# Reading a Nanobody Interface, One Substitution at a Time

## The surface under the nanobody

The nanobody covers a largely greasy, aromatic patch of its target, a DUF3168 domain-containing protein from Burkholderiales. A short helical stretch lies at the center, flanked by strands and loops, with a few charged side chains among the rings. Structures and binding effects alike were computed here; nothing was measured.

Target sequence: MSIQNQLFTLLSGGATLAGARIYPLTAPDGVVRPYITYQRIFSNSENVLSGSTNLFNTRMQIDMYALIYFDAISLAAQVDSLMSSWIVQNVSLLSRDFYEDAVKLFRVSVDYSIWH

Starting nanobody, the first reference: QVQLQESGGGLVQAGGSLRLSCAASGSSSSFSYAGWYRQAPGKQREFVAISNSGSANYAGSVKGRFTISRDNAKNTVYLQMNSLEPEDTAVYYCNVFVDEKEYWGQGTQVTVSA

In silico complex, binder last:
Amino acid sequence: MSIQNQLFTLLSGGATLAGARIYPLTAPDGVVRPYITYQRIFSNSENVLSGSTNLFNTRMQIDMYALIYFDAISLAAQVDSLMSSWIVQNVSLLSRDFYEDAVKLFRVSVDYSIWH
Amino acid sequence: QVQLQESGGGLVQAGGSLRLSCAASGSSSSFSYAGWYRQAPGKQREFVAISNSGSANYAGSVKGRFTISRDNAKNTVYLQMNSLEPEDTAVYYCNVFVDEKEYWGQGTQVTVSA
Repeated sequence: MSIQNQLFTLLSGGATLAGARIYPLTAPDGVVRPYITYQRIFSNSENVLSGSTNLFNTRMQIDMYALIYFDAISLAAQVDSLMSSWIVQNVSLLSRDFYEDAVKLFRVSVDYSIWH
Repeated sequence: QVQLQESGGGLVQAGGSLRLSCAASGSSSSFSYAGWYRQAPGKQREFVAISNSGSANYAGSVKGRFTISRDNAKNTVYLQMNSLEPEDTAVYYCNVFVDEKEYWGQGTQVTVSA
């Protein structure tokens, strides 16, 4: 199972404000809010002097979209709780808050470093 | 229990000004953040302005015309609306976060005539 599929399973099963509205890259037009998107920024393989470890470090961007600022903040906190309790080792790297005026949505964007 | 009292709405001609107020009672602390949203008939509620620690942010359609401010001693948030246009006609709702909970006002009607 890919790391993307494992992340989808974690997020969609977590009973967040987004429910099952978890999408790779972009959400469908007219999607109910709030929702989550995720995308891989990059992935690195980890090697040691004795060869490849088959361990990857993936940087994943997770975006929480909502009409109301507090909903985006609350959704981000729910995602952080799920990520913190996840058996897959990870750490949050940075968080940014935006208002996307063209679509009139708040976006809270969090990057995670994930080892798998 | 926190209660919000909104005031300052009404009817105004295009180009005019209004100042909305939203006062919280029953809270033990100041707002963590406070903001304004609006909803026109048949449309979704949309962001207008938000004030949090040290900053203010505005929707593009109101930037430069509206100013959010607050008075922490009175637990009150204000929206100064200048250069009003007919498309600003909506019910305006204050939204605050205080005492670890989110609260909404009942809404105040703003009507801007041509």

Residues are numbered sequentially along each chain. On the target, Tyr69, Phe70 and Asp71 form the helical stretch, Tyr99, Lys104 and Phe106 lie in strands, and Arg33, Leu67, Ile68 and Asp101 sit in loops.

In the starting model, the nanobody's Tyr33 (CDR1) and Ile50 (CDR2) lay against the target's Tyr69, and Tyr33 also reached Phe70. Phe97 and Glu102, both in CDR3, covered Phe70. The framework contributed too: Tyr37 contacted Ile68 and Phe106 and hydrogen-bonded to the backbone of Tyr69, Phe47 met Tyr99 and Phe106, and Trp104 covered Ile68. Gln44 hydrogen-bonded to Arg33, Glu46 formed a salt bridge with Lys104, and the backbone of Gly60 hydrogen-bonded to Asp101.

## CDR2 and the acidic edge of CDR3

The nanobody was changed by N52T and E102R. Asn52 had only grazed the target's Tyr69, while Glu102 lay on Phe70 with its negative charge uncomfortably near Asp71. What followed for predicted binding was severe impairment, and the reference stayed as it was. The variant gave no reliable model of the interface. Arginine's positive charge might have been expected to suit Asp71, so simple charge pairing does not explain the result.

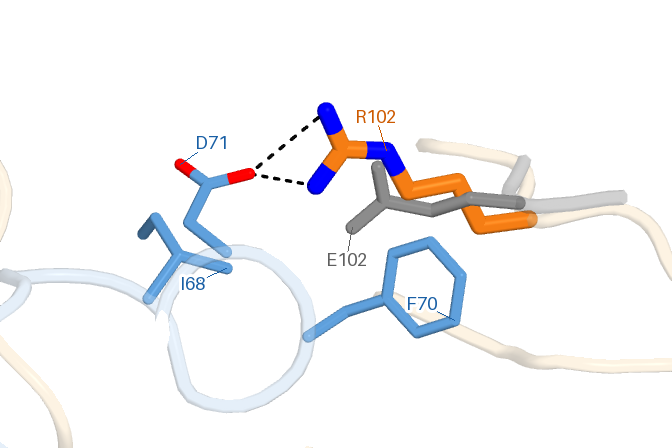
E102R in the nanobody near the target's Ile68, Phe70 and Asp71, with the old side chain gray, the new one orange and the target residues blue. Throughout, dashed lines are the polar contacts of just the one model drawn; a bond that most other predictions lack is treated as absent in the text.

The next variant carried a single CDR2 substitution, N57I, at a position with no lasting target contact. Predicted binding with N57I held about level, so the reference was not replaced. Ile57 now rested on the target's Tyr99. That extra greasy contact probably added too little to matter overall.

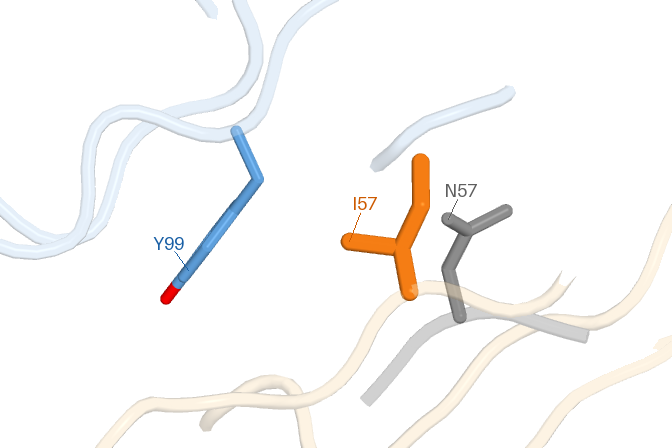
N57I in the nanobody, beside the target's Tyr99.

## CDR1 and CDR2 around Tyr69

Y33F and I50V came together. Tyr33 had covered the target's Tyr69 and Phe70, and Ile50 had covered Tyr69. In CDR1 and CDR2, this pair strongly weakened predicted binding to the target, and the reference stood. No dependable contacts were modelled. Valine is smaller than isoleucine and may have filled the space by Tyr69 less well, but the pair cannot be separated.

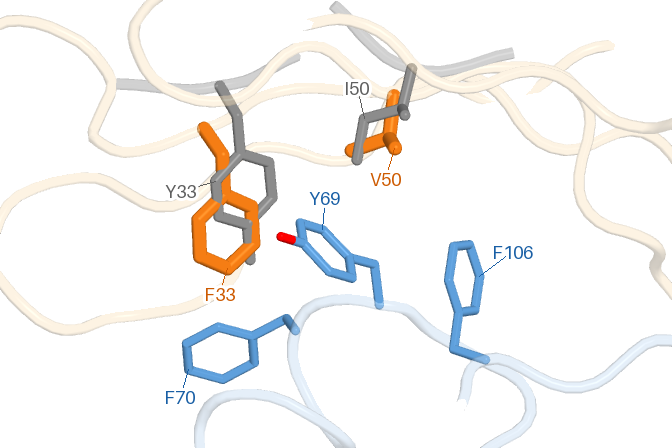
Y33F and I50V in the nanobody, near the target's Tyr69, Phe70 and Phe106.

The nanobody was then changed by S28T and Y33E, both in CDR1. Ser28 had made no steady contact; Tyr33 had its two aromatic neighbors, Tyr69 and Phe70. The predicted consequence was a large impairment, leaving the reference in place. The interface could not be modelled with confidence. A likely reason is that a charged glutamate was poorly suited to a place between aromatic rings.

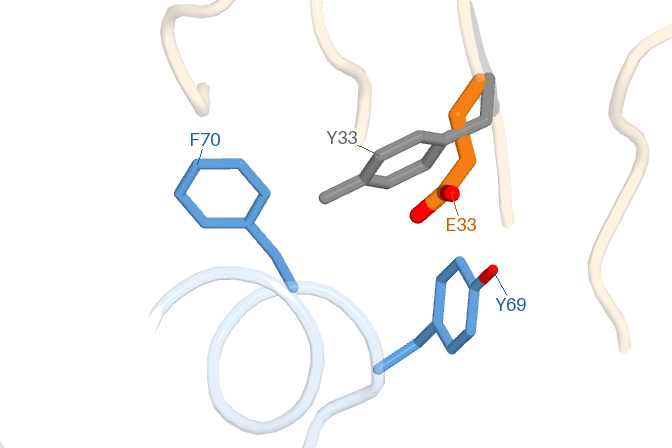
Y33E, laid onto the earlier design's pose, with the target's Tyr69 and Phe70.

Another variant paired Y33V with I50V, again altering both side chains that leaned on the target's Tyr69. Predicted binding with Y33V and I50V worsened greatly, and the reference was kept. The model offered no trustworthy contacts. Both new side chains were smaller than the old ones, so together they probably covered less of the aromatic surface.

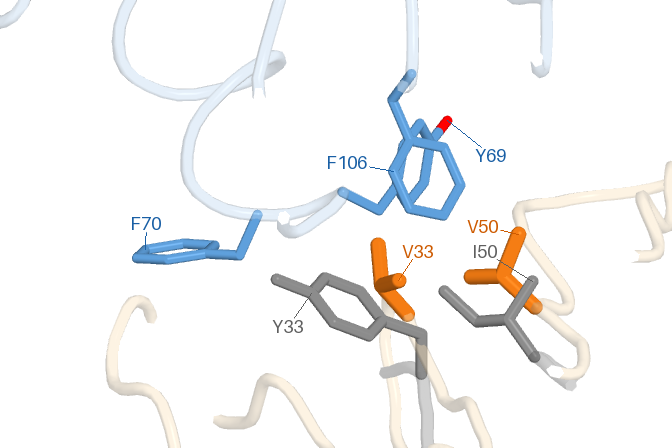
Y33V and I50V in the nanobody, near the target's Tyr69, Phe70 and Phe106.

## The tip of CDR3

S28T returned, this time with E100L in CDR3. Neither Ser28 nor Glu100 had held a steady contact with the target. The two substitutions nevertheless weakened predicted binding severely, and the reference did not change. With no confident model of the new interface, the contacts do not explain this loss.

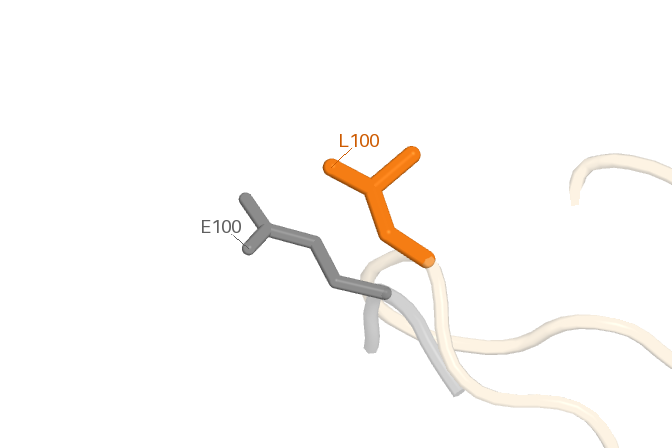
E100L, laid onto the earlier design's pose, where no target residue is close enough to be drawn.

The nanobody was changed by F97W and E100R, both in CDR3. Phe97 had lain against the target's Phe70, whereas Glu100 had no lasting partner. What followed for predicted binding was a plain impairment, so the reference remained. The new contacts could not be placed reliably. Tryptophan's larger side chain may have been too bulky beside Phe70, though E100R could also have contributed.

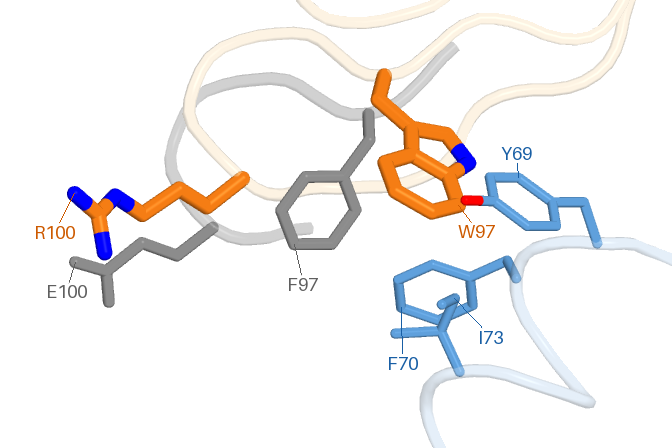
F97W and E100R in the nanobody, near the target's Tyr69, Phe70 and Ile73.

A further variant combined S53D in CDR2 with F97I in CDR3. Ser53 had no steady contact, and Phe97 still covered the target's Phe70. Predicted binding with S53D and F97I improved, and this variant became the new reference. Ile97 kept the contact with Phe70, Asp53 touched nothing steadily, and Tyr33 lost its hold on Phe70. The smaller, non-aromatic isoleucine may have fitted better, but a share for S53D cannot be excluded.

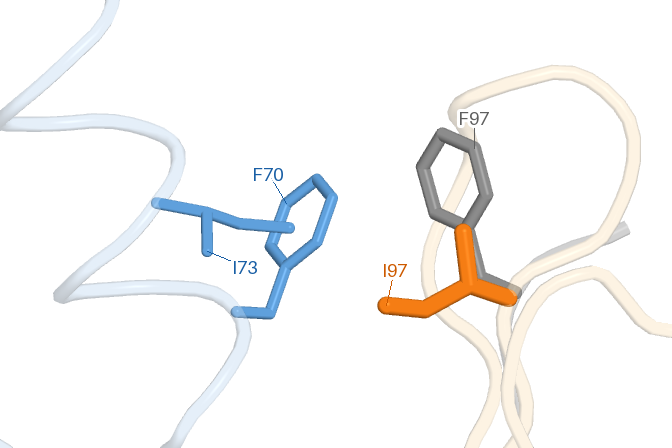
F97I in the nanobody, near the target's Phe70 and Ile73.

## CDR2 and CDR3 across Tyr69 and Phe70

From the new reference came I50A with I97L. Ile50 covered the target's Tyr69, and Ile97 covered Phe70. These CDR2 and CDR3 substitutions weakened predicted binding by a wide margin, and the reference held its place. No reliable interface emerged. Alanine has far less side chain to set against Tyr69, a plausible cause, although I97L changed shape at the same time.

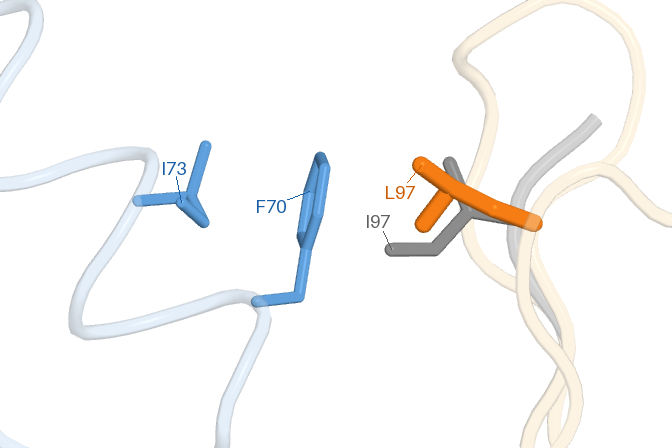
I97L in the nanobody, near the target's Phe70 and Ile73.

The nanobody was changed by I50L and E100M. Ile50 still lay on the target's Tyr69; Glu100 now brushed Phe70 only lightly. The expected effect on binding was again a large impairment, and the reference was unchanged. The new contacts remained unresolved. Leucine matches isoleucine in size but branches differently, so shape may matter at position 50, unless E100M did the harm.

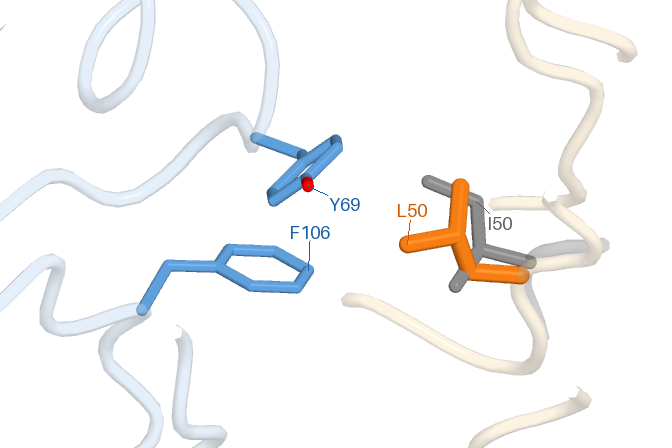
I50L in the nanobody, near the target's Tyr69 and Phe106.

Y33E was tried again, now with I97V. In this reference Tyr33 both hydrogen-bonded to and lay against the target's Tyr69, while Ile97 covered Phe70. Predicted binding with Y33E and I97V worsened severely, and the reference stayed. The model gave no firm contacts. Placing a charge beside Tyr69 is again the likelier problem, though valine was also smaller than isoleucine.

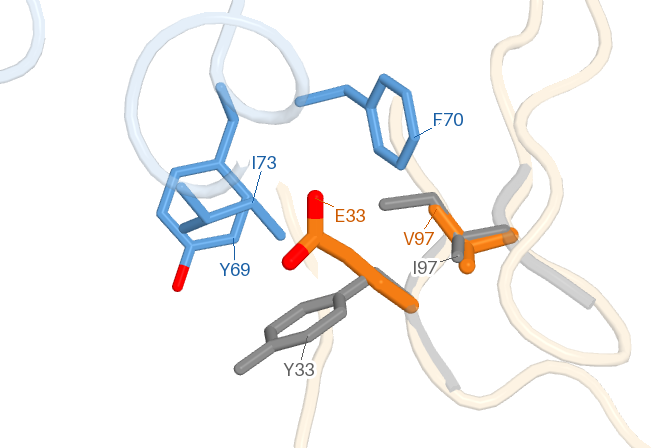
Y33E and I97V, laid onto the earlier design's pose, with the target's Tyr69, Phe70 and Ile73.

Y33N and I50V then replaced both nanobody side chains that met the target's Tyr69. Together they weakened predicted binding drastically, so the reference was retained. No contacts could be assigned confidently. Asparagine is polar and smaller than tyrosine, and it probably offered Tyr69 a poorer surface; I50V may have added to the loss.

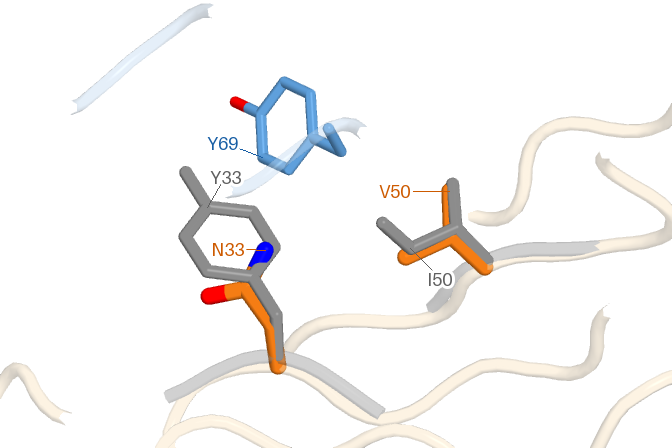
Y33N and I50V, laid onto the earlier design's pose, with the target's Tyr69.

## CDR3 beside Asp71, and CDR2 beside Phe106

The nanobody was changed by E100F and E102G. Glu100 had only skimmed the target's Phe70, whereas Glu102 covered it and set a like charge near Asp71. For predicted binding, the result was a plain impairment, and the reference was not replaced. Phe100 gained no more than a light touch on Phe70, and Gly102 kept only a trace of contact there. Glycine has no side chain to cover the ring, which may have outweighed relief from the like charges.

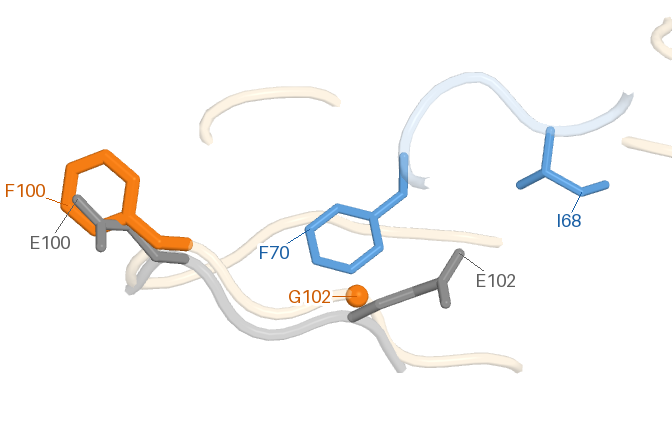
E102G and E100F in the nanobody, near the target's Ile68 and Phe70.

I50W was made alone, replacing the CDR2 isoleucine on the target's Tyr69. Predicted binding with I50W worsened greatly, and the reference stood. Trp50 left Tyr69 and lay on Phe106 instead, while Glu102 no longer sat close to Asp71. Tryptophan was probably too large for isoleucine's place, and its new aromatic contact did not compensate.

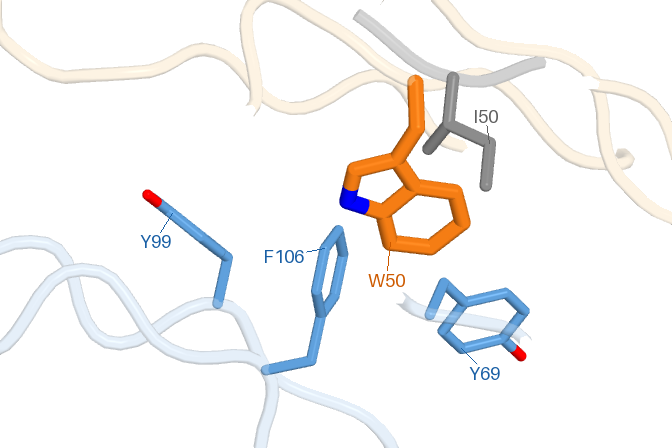
I50W in the nanobody, near the target's Tyr69, Tyr99 and Phe106.

E102Q, also a lone substitution, replaced the CDR3 glutamate that covered the target's Phe70 and faced Asp71 with a like charge. The change strengthened predicted binding, and the variant became the reference. Gln102 stayed on Phe70 and hydrogen-bonded to Asp71, while Gln44 gained contact with Leu67. Removing the negative charge while keeping a polar side chain of similar size likely suited this acidic edge.

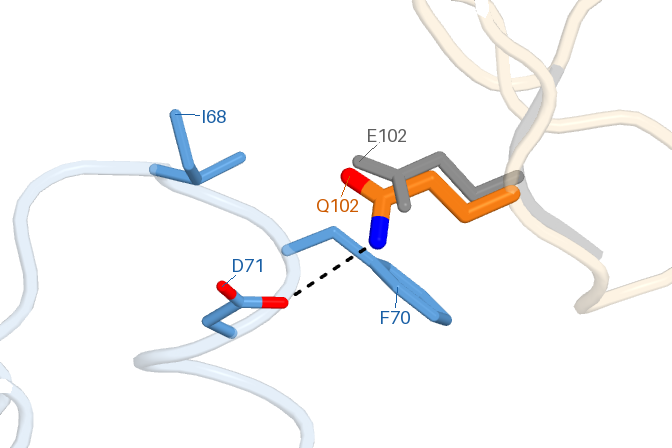
E102Q in the nanobody, near the target's Ile68, Phe70 and Asp71.

## CDR1 and the two ends of CDR3

The nanobody was changed by S29F and Y33L, both in CDR1. Ser29 had no steady contact, while Tyr33 in this reference covered the target's Tyr69 and Phe70. What followed for predicted binding was enhancement, and the pair was carried into the new reference. Leu33 kept Tyr69 but not Phe70, and Phe29 found no steady partner. A compact greasy side chain appears to suit Tyr69, although the part played by S29F is unknown.

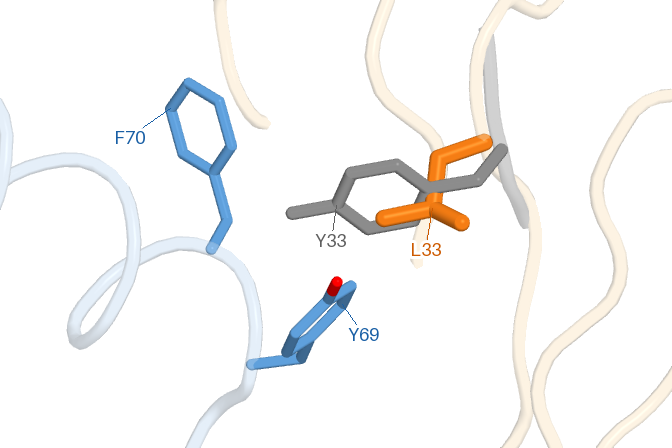
Y33L in the nanobody, near the target's Tyr69 and Phe70.

N95L and Q102T altered both ends of CDR3. Asn95 had lightly touched the target's Ile68; Gln102 covered Phe70 and hydrogen-bonded to Asp71. Predicted binding with N95L and Q102T worsened severely, so the reference stayed. No dependable interface was modelled. Threonine is shorter than glutamine and may not have served both neighbors, but N95L clouds the comparison.

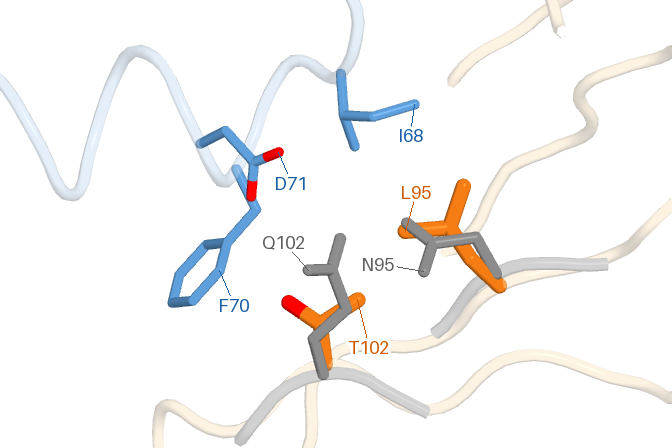
Q102T and N95L, laid onto the earlier design's pose, with the target's Ile68, Phe70 and Asp71.

## The assembled interface

The best design overall was the variant with S29F and Y33L, which also carried S53D, F97I and E102Q. It was predicted to bind far better than the starting nanobody, with a confidently modelled interface.

Final nanobody sequence: QVQLQESGGGLVQAGGSLRLSCAASGSSFSFSLAGWYRQAPGKQREFVAISNDGSANYAGSVKGRFTISRDNAKNTVYLQMNSLEPEDTAVYYCNVIVDEKQYWGQGTQVTVSA

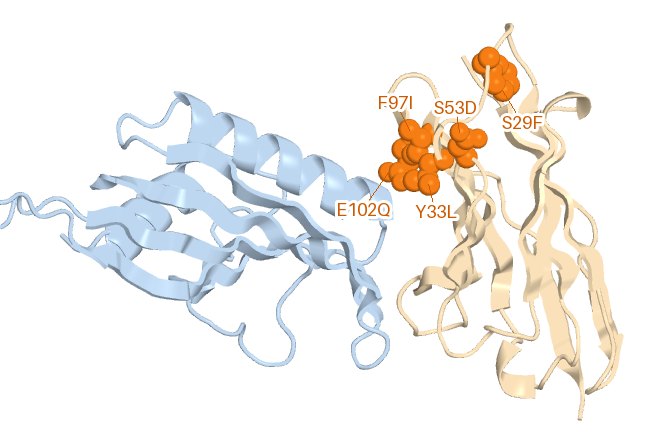
The whole final complex, with the target pale blue, the nanobody pale orange and the side chains that differ from the start shown as orange spheres.

## What this target wants from a binder

The predictions favor a snug, greasy center with a polar, uncharged edge. At position 50, isoleucine against the target's Tyr69 was never bettered: tryptophan failed alone, and valine, alanine and leucine failed in pairs. At position 33, leucine served in an improved pair, while glutamate fell badly with two different partners. Phenylalanine, valine and asparagine also fell there, but always beside I50V, so their own effects remain open.

Position 97 favors isoleucine on Phe70, though its gain arrived with S53D; tryptophan, leucine and valine appeared only in losing pairs. Position 102 gives the clearest lesson: neutral glutamine, tested alone, improved on glutamate beside Asp71. Arginine, glycine and threonine did poorly there, each with a partner.

The framework contacts of Tyr37, Gln44, Glu46, Phe47, Gly60 and Trp104 were never varied, so keeping them is prudent rather than proven. The predictions advise against a negative charge near Tyr69 or Asp71, against excess bulk at position 50, and against assuming that any added contact, such as Ile57 on Tyr99, will strengthen binding.